# Substitutions in an antibody Fv modelled against HPr

The target is the bacterial phosphocarrier protein HPr.

Target sequence: MKEFKYVVTDNEGIHARPAGELVKLVKGFESTISIEKEGKKVDCRKLLALMGLGVKKGHEVTFTIEGADEEAAYEAVSKFMQENL

Starting Fv, numbered sequentially along each chain: VH: QVQLVQSGAEVKKPGASVKVSCKASGYTSTSDFAHWVRQAPGQGLEWMGYIVPESGNTKYNEKFKGKATMTSDTSASTAYMELSSLRSDDTAVYYCARLFVTEDSSRFYWGQGTTVTVSS VL: DIVMTQSPSTLSASVGDRVTITCKASQSVDDDLAWYQQKPGKAPKLLISDATTLQSGVPSRFSGSGSGTEFTLTISSLQPDDFATYFCQQYDSETLTFGQGTKLEIK

A model of the two together, with the target as the first chain:
């Protein structure tokens, strides 16, 4: 199991475009990938749940990644967040 | 228990507007989406769009752009949909629906529906 | 947009019958599919979420199967209360789409 925290820097937060791109990335892995904000934890494969978290600039989110390909998923998701959010 | 309670039935004349409300209650974490779905008499379900109450972000079905305006009041836990320039073919039941997702499952909760009748 | 196509449009059956309703998506929706029952004048009632998850309070004679593009709702032994219209709905994208419905009528 891998876990990391990230503070969102995008002025619009996790809005429709980067949310869709994150979901597409996550669906490429077998690992379970969850995102949590303020105690609410959702599956990153679920577009509407991800967008429904209402993550804004400055909010801290926690990713939890667990599965056979968790190392690759961890690296890909953390890089995605740094480059796009 | 999650409950979505919508405002009551409305009868309007062509050219008027109507604002339908949908109040959420009965849970400690919020659904961050409010979807609106219409059902014309004898017809299936048709998605109109959504609003994210926390951010105010919206997406509209192209068919309803210019007809529907979605807003929210997070302090009242209420989503709104206003229909403008009403026509007789806007007669329908309008539902709000909100997605509730946990780690293990997803489910939509539905309001009871608001009947809007447009007649001359 | 993701087109959801149900079959059949109308199904006539008797109490005790096993009935099957099929829903096909124009592209993969993974398991992001719900089944609803709707009776005249009422809001849709959620039966099954995530393709297979039976909702609390829904009789076990209802079951869902499938993933990707093809899904099935099954009623193992039809009861009088089950005569209604059934819809599938995808929520894999931010744009929701519904099947056109299957009216289940008493034979």
């Amino acid at each position: 199991m891998k876990e990391f925290k990230y503070v969102v820097t995008d002025n619009e937060g996790i809005h429709a475009r980067p949310a869709g791109e994150l979901v597409k990335l996550v669906k490429g892995f077998e690992s379970t990938i969850s995102i949590e904000k303020e105690g609410k934890k959702v599956d990153c494969r679920k577009l509407l749940a991800l967008m429904g978290l209402g993550v804004k600039k400055g909010h801290e989110v926690t990713f939890t990644i667990e599965g056979a390909d968790e190392e690759a998923a961890y690296e890909a998701v953390s890089k995605f967040m740094q480059e796009n959010l | 228990q999650v409950q979505l309670v919508q405002s009551g039935a409305e009868v309007k004349k062509p050219g008027a507007s109507v604002k339908v409300s949908c109040k959420a209650s009965g849970y400690t974490s919020t659904s961050d989406f409010a979807h609106w779905v219409r059902q014309a008499p004898g017809q299936g379900l048709e998605w109109m769009g959504y609003i994210v109450p926390e951010s105010g972000n919206t997406k509209y079905n192209e068919k309803f752009k210019g007809k529907a305006t979605m807003t929210s009041d997070t302090s009242a836990s209420t989503a709104y949909m206003e229909l403008s320039s009403l026509r007789s073919d806007d007669t329908a039941v309008y539902y709000c629906a909100r997605l509730f997702v946990t780690e293990d499952s997803s489910r939509f909760y539905w309001g009871q529906g608001t009947t809007v009748t447009v007649s001359s | 947009d993701i087109v959801m196509t149900q079959s059949p449009s109308t199904l006539s059956a008797s109490v005790g019958d096993r009935v099957t309703i099929t829903c096909k998506a124009s592209q993969s929706v993974d398991d992001d599919l719900a089944w609803y029952q709707q009776k005249p004048g009422k809001a849709p009632k959620l039966l099954i979420s995530d393709a297979t998850t039976l909702q609390s309070g829904v009789p076990s004679r209802f079951s869902g199967s499938g993933s990707g593009t093809e899904f099935t709702l099954t009623i193992s032994s039809l009861q009088p209360d089950d005569f209604a219209t059934y819809f599938c709905q995808q929520y894999d994208s931010e744009t929701l789409t519904f099947g056109q419905g299957t009216k289940l009528e008493i034979k």

All structures and effects on binding come from computational prediction, not from measurement.

## Design 1: VH L99N and VL S93L

With VH L99N and VL S93L, the Fv is predicted to bind more weakly than the starting design, which remains the incumbent, or best so far. VH L99 originally rests against HPr L48, while VL S93 only grazes HPr L47 and L48. The variant cannot be placed reliably. A polar asparagine plausibly makes a poor partner for leucine, but either substitution could be responsible.

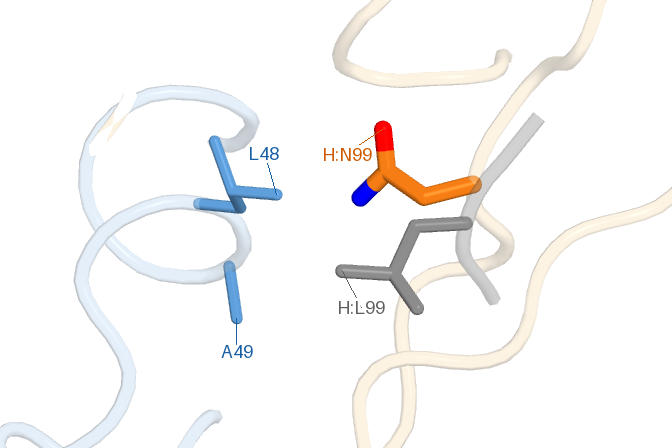
VH L99N beside HPr L48 and A49, with the old side chain in gray, the new one in orange and target residues in blue. Each close-up shows one of several predicted models, with close polar atoms joined by dashes; the discussion ignores those that don't recur across predictions.

## Design 2: VL E94R

VL E94R is predicted to be severely damaging. The glutamate lightly touches HPr A16, L47, L48 and M51, and the arginine variant has no dependable pose. There is no salt bridge to lose here, so the added bulk or reversed charge can only be suspected.

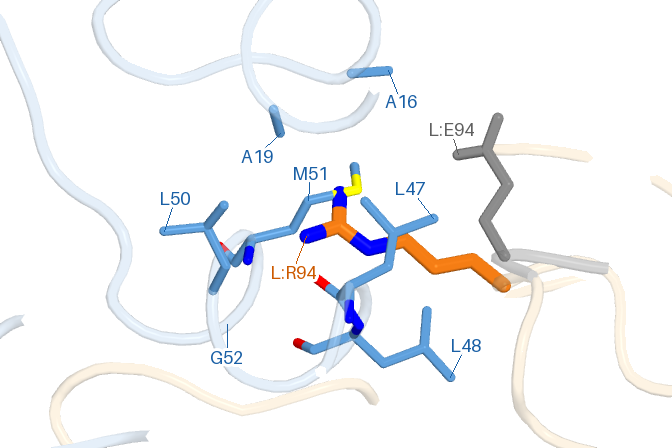
VL E94R, overlaid on the incumbent's pose, near HPr A16, L47, L48 and M51.

## Design 3: VH Y50P

VH Y50P weakens predicted binding. The tyrosine makes only marginal contact with HPr M51, and the variant's placement is uncertain. Proline restricts the backbone and lacks an amide hydrogen, so it may distort the base of CDR-H2.

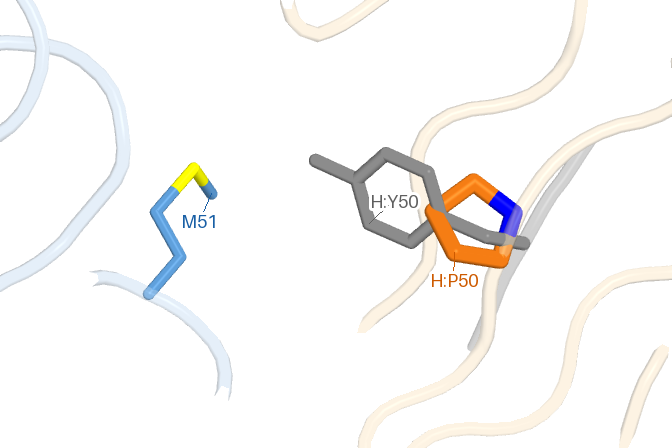
VH Y50P, overlaid on the incumbent's pose, beside HPr M51.

## Design 4: VH D32M

VH D32M is predicted to be advantageous, and this design becomes the incumbent. The aspartate forms a salt bridge with HPr K40, whereas methionine merely brushes HPr K40 and G52. These contacts do not explain the gain, though they suggest that the bridge is dispensable.

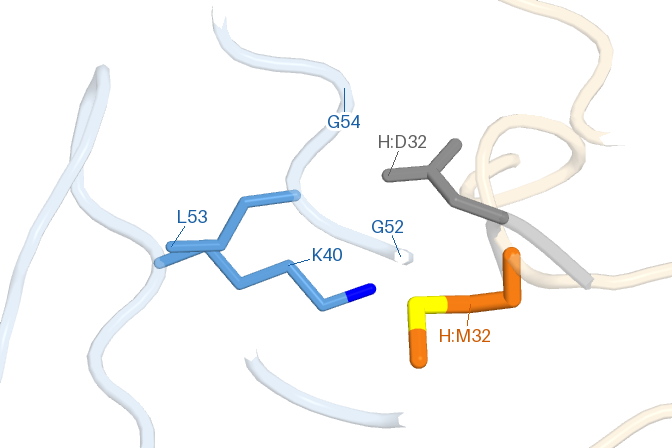
VH D32M near HPr K40, G52, L53 and G54.

## Design 5: VL E94D

VL E94D is predicted to be tolerated, with no clear gain, and is not carried forward. Both acids lie against HPr M51, so the shorter side chain apparently suffices. Elsewhere, VH V101 picks up a contact with HPr V42.

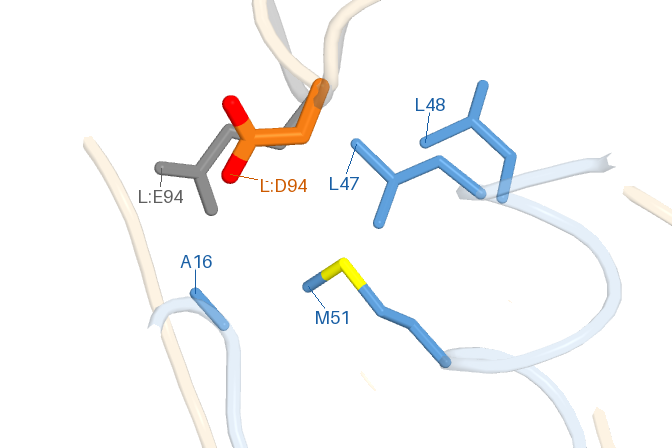
VL E94D among HPr A16, L47, L48 and M51.

## Design 6: VH M32D and VH V101S

The design combining VH M32D and V101S is predicted to bind far more tightly and replaces the incumbent. The restored VH D32 now forms a main-chain hydrogen bond with the backbone of HPr G52, and VH S101 sits against HPr A49 as valine did. VH S31 settles onto HPr A49 and G52 and hydrogen-bonds to the A49 backbone, while VH E54 loses its backbone hydrogen bond with HPr K56.

Because M32D is a reversion, VH V101S is the only difference from the start and accounts for the gain over it. The smaller serine may let CDR-H1 approach the target more closely.

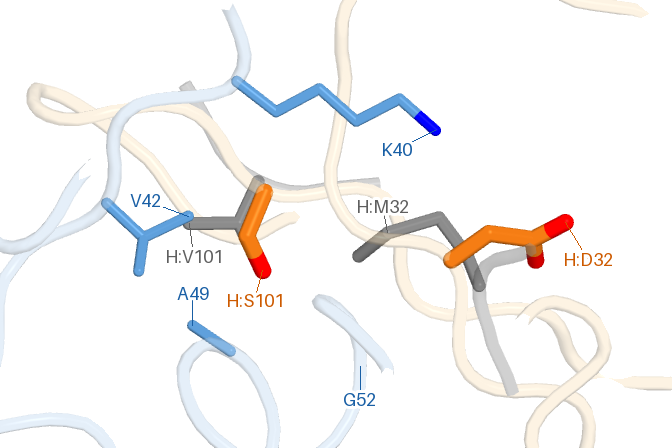
VH V101S and M32D with HPr K40, V42, A49 and G52.

## Design 7: VH D32G and VL D30S

Together, VH D32G and VL D30S are predicted to be very damaging. Glycine loses the backbone hydrogen bond with HPr G52, and VH S31 loses its hold on HPr A49 and G52. At VL 30, a hydrogen bond replaces the salt bridge to HPr K27. A more flexible loop and weaker charge pairing could both contribute.

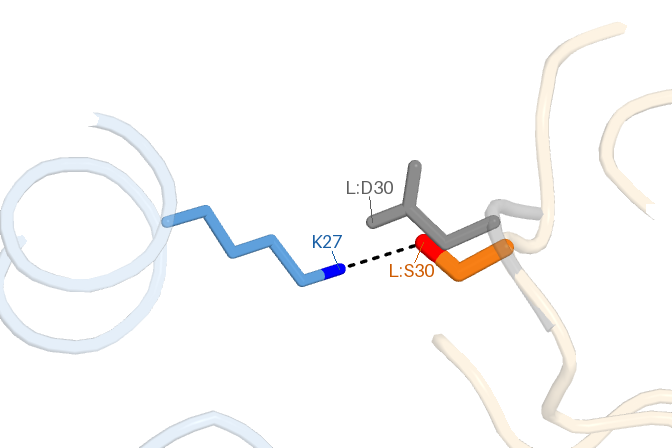
VL D30S beside HPr K27.

## Design 8: VH F33I and VH S55T

Pairing VH F33I with S55T is predicted to be advantageous, and both pass into the incumbent. VH F33 contacts HPr L48 and M51, of which isoleucine keeps only L48. Neighbours fill in, with VH H35 meeting HPr L48 and VH Y50 meeting M51. Threonine, one methyl group larger than serine, reaches HPr K56 as well as G54.

VH E54 regains its backbone hydrogen bond with HPr K56 but leaves L53, and VH V52 leaves HPr G52. The gain may reflect this repacking, although neither substitution can be credited alone.

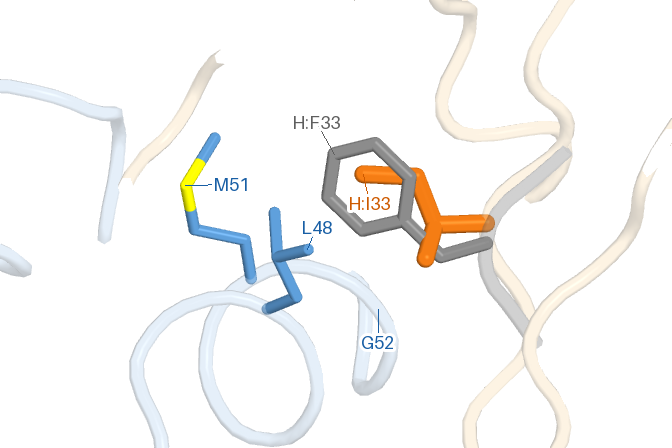
VH F33I near HPr L48, M51 and G52.

## Design 9: VH S29R and VH T30V

VH S29R with T30V leaves predicted binding essentially unchanged, and the incumbent stands. Both positions only skim HPr K40 before and after, with arginine also nearing HPr E38 and G39. New contacts from VH S31 to the HPr G52 backbone and from VH E103 to HPr S34 bring no net benefit.

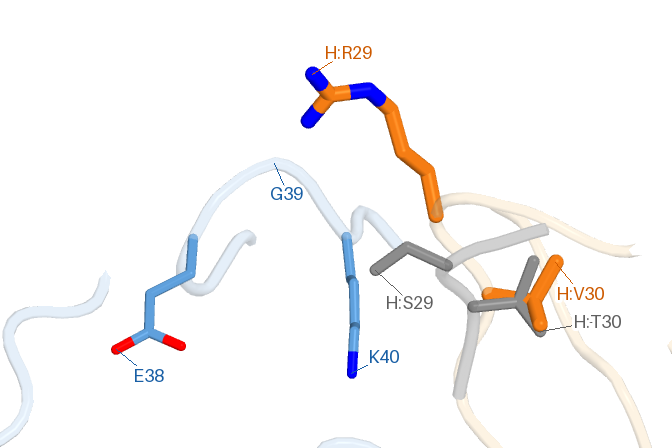
VH S29R and T30V beside HPr E38, G39 and K40.

## Design 10: VH S31M and VL D30E

An Fv carrying VH S31M and VL D30E is predicted to bind much more weakly. VH S31 nestles against HPr G52 and L53 and hydrogen-bonds to the backbone at A49 and L53. Methionine instead contacts HPr K40, through packing and a backbone hydrogen bond, perhaps because it cannot fit the serine's niche. VL E30 still touches HPr K27 but loses the salt bridge despite keeping its charge.

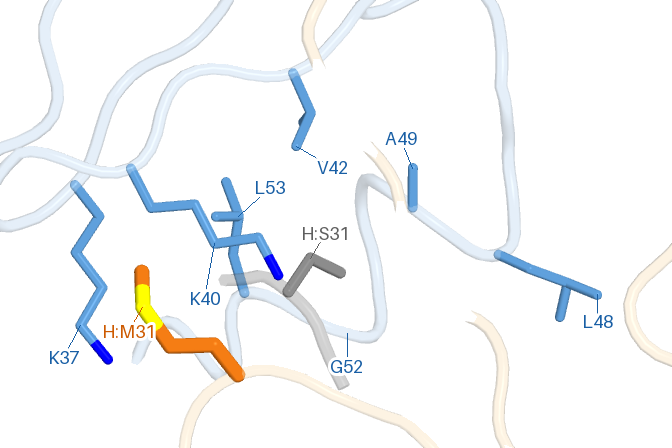
VH S31M with HPr K40, A49, G52 and L53.

## Design 11: VH T30P and VL D30N

The combination of VH T30P and VL D30N is predicted to be damaging. Proline gives up a faint contact with HPr K40, and neutral asparagine cannot keep the salt bridge to HPr K27. VH S31 moves its hydrogen bond from HPr A49 to G52 and no longer packs there. A new bridge from VH D32 to HPr K40 and contact between VH I33 and HPr M51 fail to compensate. The cause could be lost charge, altered loop geometry or both.

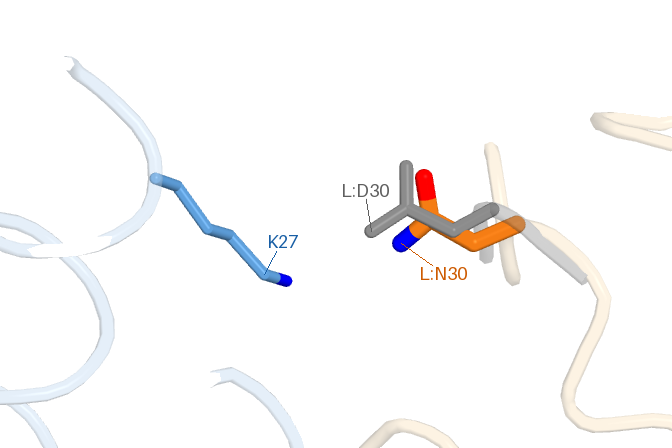
VL D30N beside HPr K27.

## Design 12: VH E54M and VL Y91F

With VH E54M and VL Y91F, predicted binding falls sharply. VH E54, although near the like-charged HPr E38, bridges to HPr K37 and K40 and makes a backbone hydrogen bond with K56. Methionine retains only the contact with HPr G54. Either ring at VL 91 scarcely reaches HPr L48.

Elsewhere, VL E94 leaves HPr M51, while VH I33 gains contact with HPr G52, and VL D30 and D32 add interactions with HPr K27. The lost salt bridges are the likeliest cause, but the pair does not isolate them.

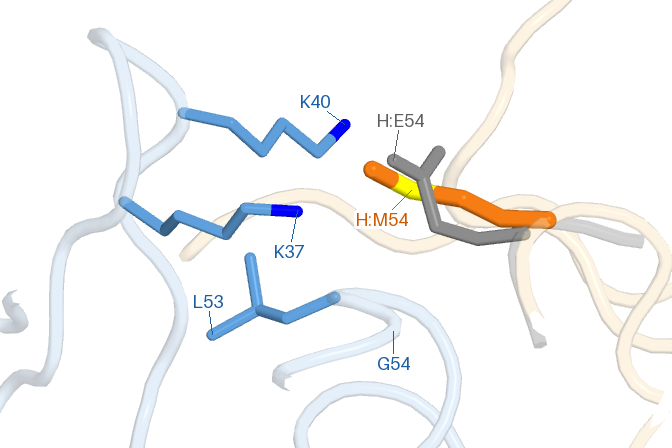
VH E54M near HPr K37, K40, L53 and G54.

## Design 13: VH S31L and VL D32M

VH S31L together with VL D32M is predicted to be strongly damaging. Leucine touches HPr G52 but has no hydroxyl for the serine's hydrogen bonds, and methionine lies against HPr K46 without the aspartate's salt bridge. Extra packing of VH I33 against HPr M51 and G52 apparently cannot replace these polar interactions.

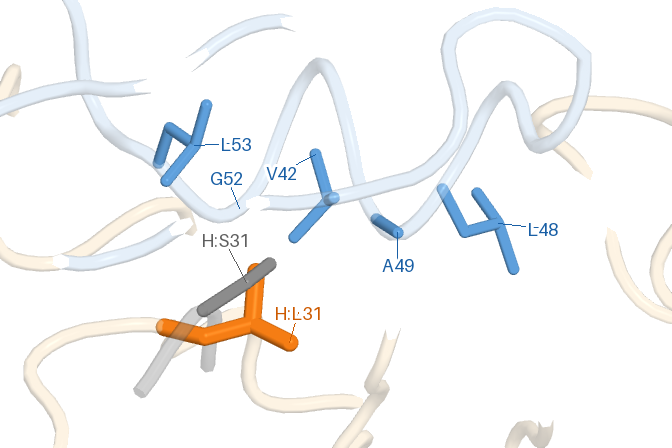
VH S31L with HPr A49, G52 and L53.

## Design 14: VL D32E and VL Y91K

VL D32E and Y91K are predicted to be tolerated, without displacing the incumbent. Glutamate preserves the salt bridge to HPr K46 and adds packing against it. Lysine, like the tyrosine before it, hardly meets HPr L48, which suggests that VL 91 contributes little directly.

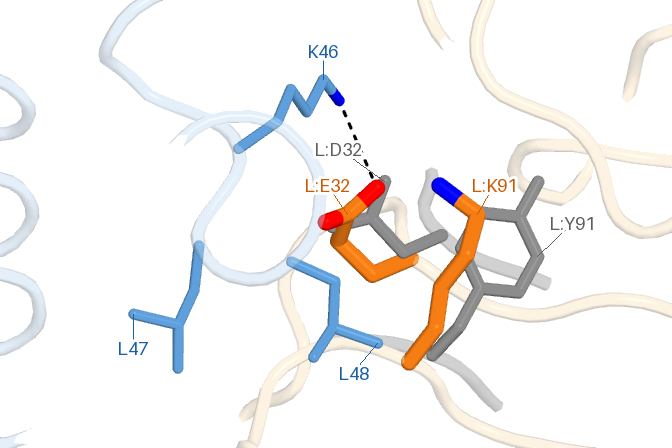
VL D32E and Y91K near HPr K46, L47 and L48.

## Design 15: VH E103V

VH E103V is predicted to be neutral and is not retained. Valine loses the salt bridge to HPr K41 and the hydrogen bond to S34. It still packs against HPr K41, keeps their backbone-to-backbone hydrogen bond and also reaches HPr V42. The added packing may offset the polar losses.

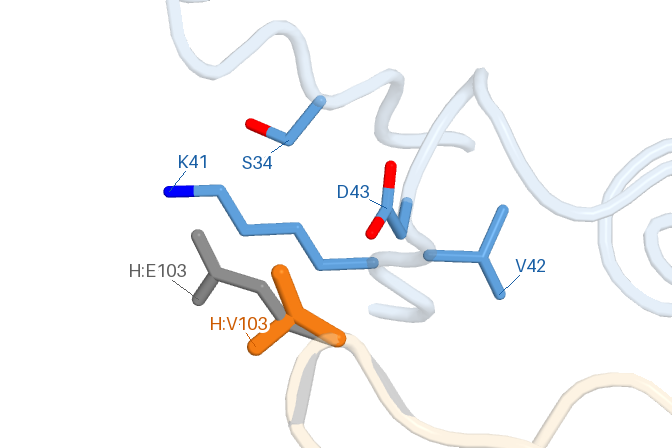
VH E103V beside HPr S34, K41, V42 and D43.

## Design 16: VH Y50W and VH L99D

The design with VH Y50W and L99D is predicted to bind more weakly. Tryptophan covers HPr L48 as well as M51, but aspartate largely gives up the leucine's contact with L48. VH H35 also leaves HPr L48 and VL E94 leaves M51, while VH I33 gains HPr G52. A charge beside the hydrophobic patch is probably costly, consistent with design 1, though the larger ring may also crowd its neighbours.

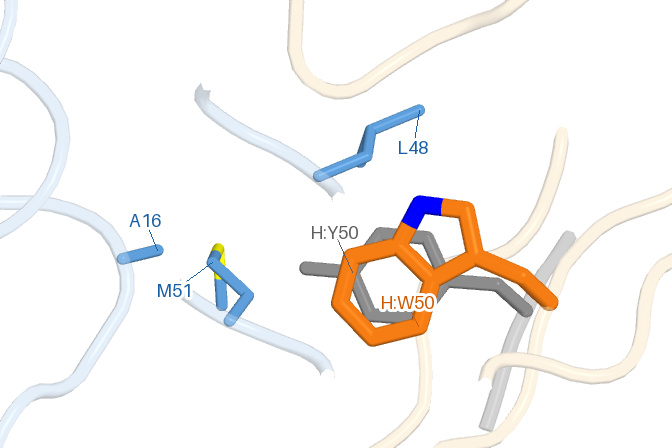
VH Y50W near HPr A16, L48 and M51.

## Design 17: VL E94G

VL E94G is predicted to be damaging. Glutamate rests on HPr M51, whereas glycine only grazes HPr L47 and L48. Since aspartate is tolerated and arginine is not, this position seems to favor a moderately sized, perhaps acidic, side chain.

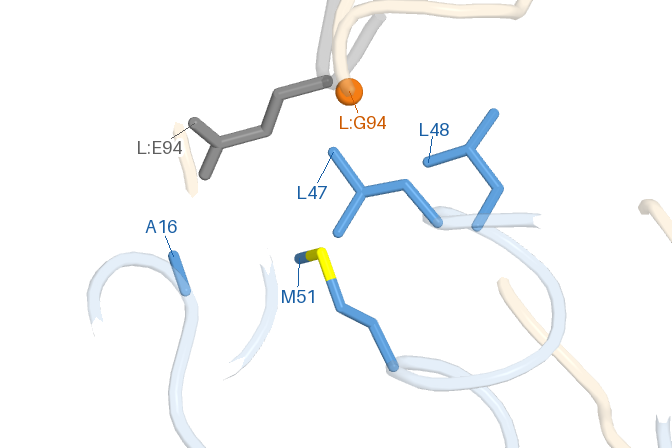
VL E94G among HPr A16, L47, L48 and M51.

## The final design

Design 8 is the best overall. It differs from the start by VH F33I, S55T and V101S, has a confidently modelled interface and is predicted to bind far more tightly.

Final Fv: VH: QVQLVQSGAEVKKPGASVKVSCKASGYTSTSDIAHWVRQAPGQGLEWMGYIVPETGNTKYNEKFKGKATMTSDTSASTAYMELSSLRSDDTAVYYCARLFSTEDSSRFYWGQGTTVTVSS VL: DIVMTQSPSTLSASVGDRVTITCKASQSVDDDLAWYQQKPGKAPKLLISDATTLQSGVPSRFSGSGSGTEFTLTISSLQPDDFATYFCQQYDSETLTFGQGTKLEIK

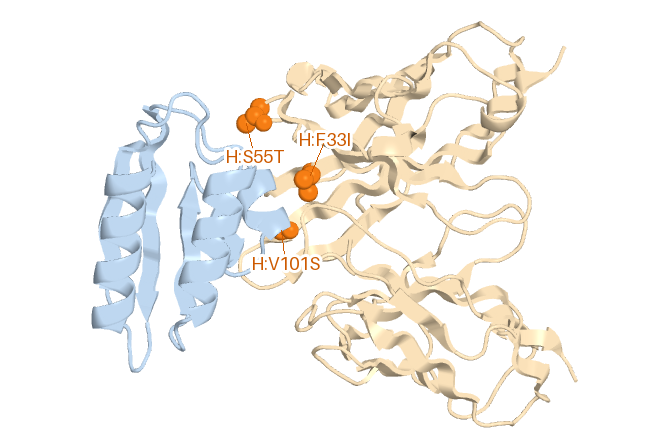
The final complex, with HPr in pale blue, the Fv in pale orange and VH I33, T55 and S101 as orange spheres.

## What HPr wants from a binder

The predictions favor a hydrophobic center over HPr L48 and M51, supplied by VH I33, Y50, V52 and L99 with help from VH H35 and VL E94. Beside it, they favor small polar residues: VH S101 against HPr A49, VH S31 bonding to the target backbone, and VH T55 against HPr G54 and K56.

Around this center, acids meet the target's lysines. VH E54 pairs with HPr K37 and K40, VL D30 and D92 with HPr K27, and VL D31 and D32 with HPr K46. VH 29, 30 and 103 and VL 91 accept some variation.

The predictions disfavor proline at VH 50 and arginine or glycine at VL 94. On the less certain evidence of paired substitutions, they also argue against bulk at VH 31, proline at VH 30, glycine at VH 32, polar residues at VH 99, and losing the salt bridges from VH 54, VL 30 or VL 32.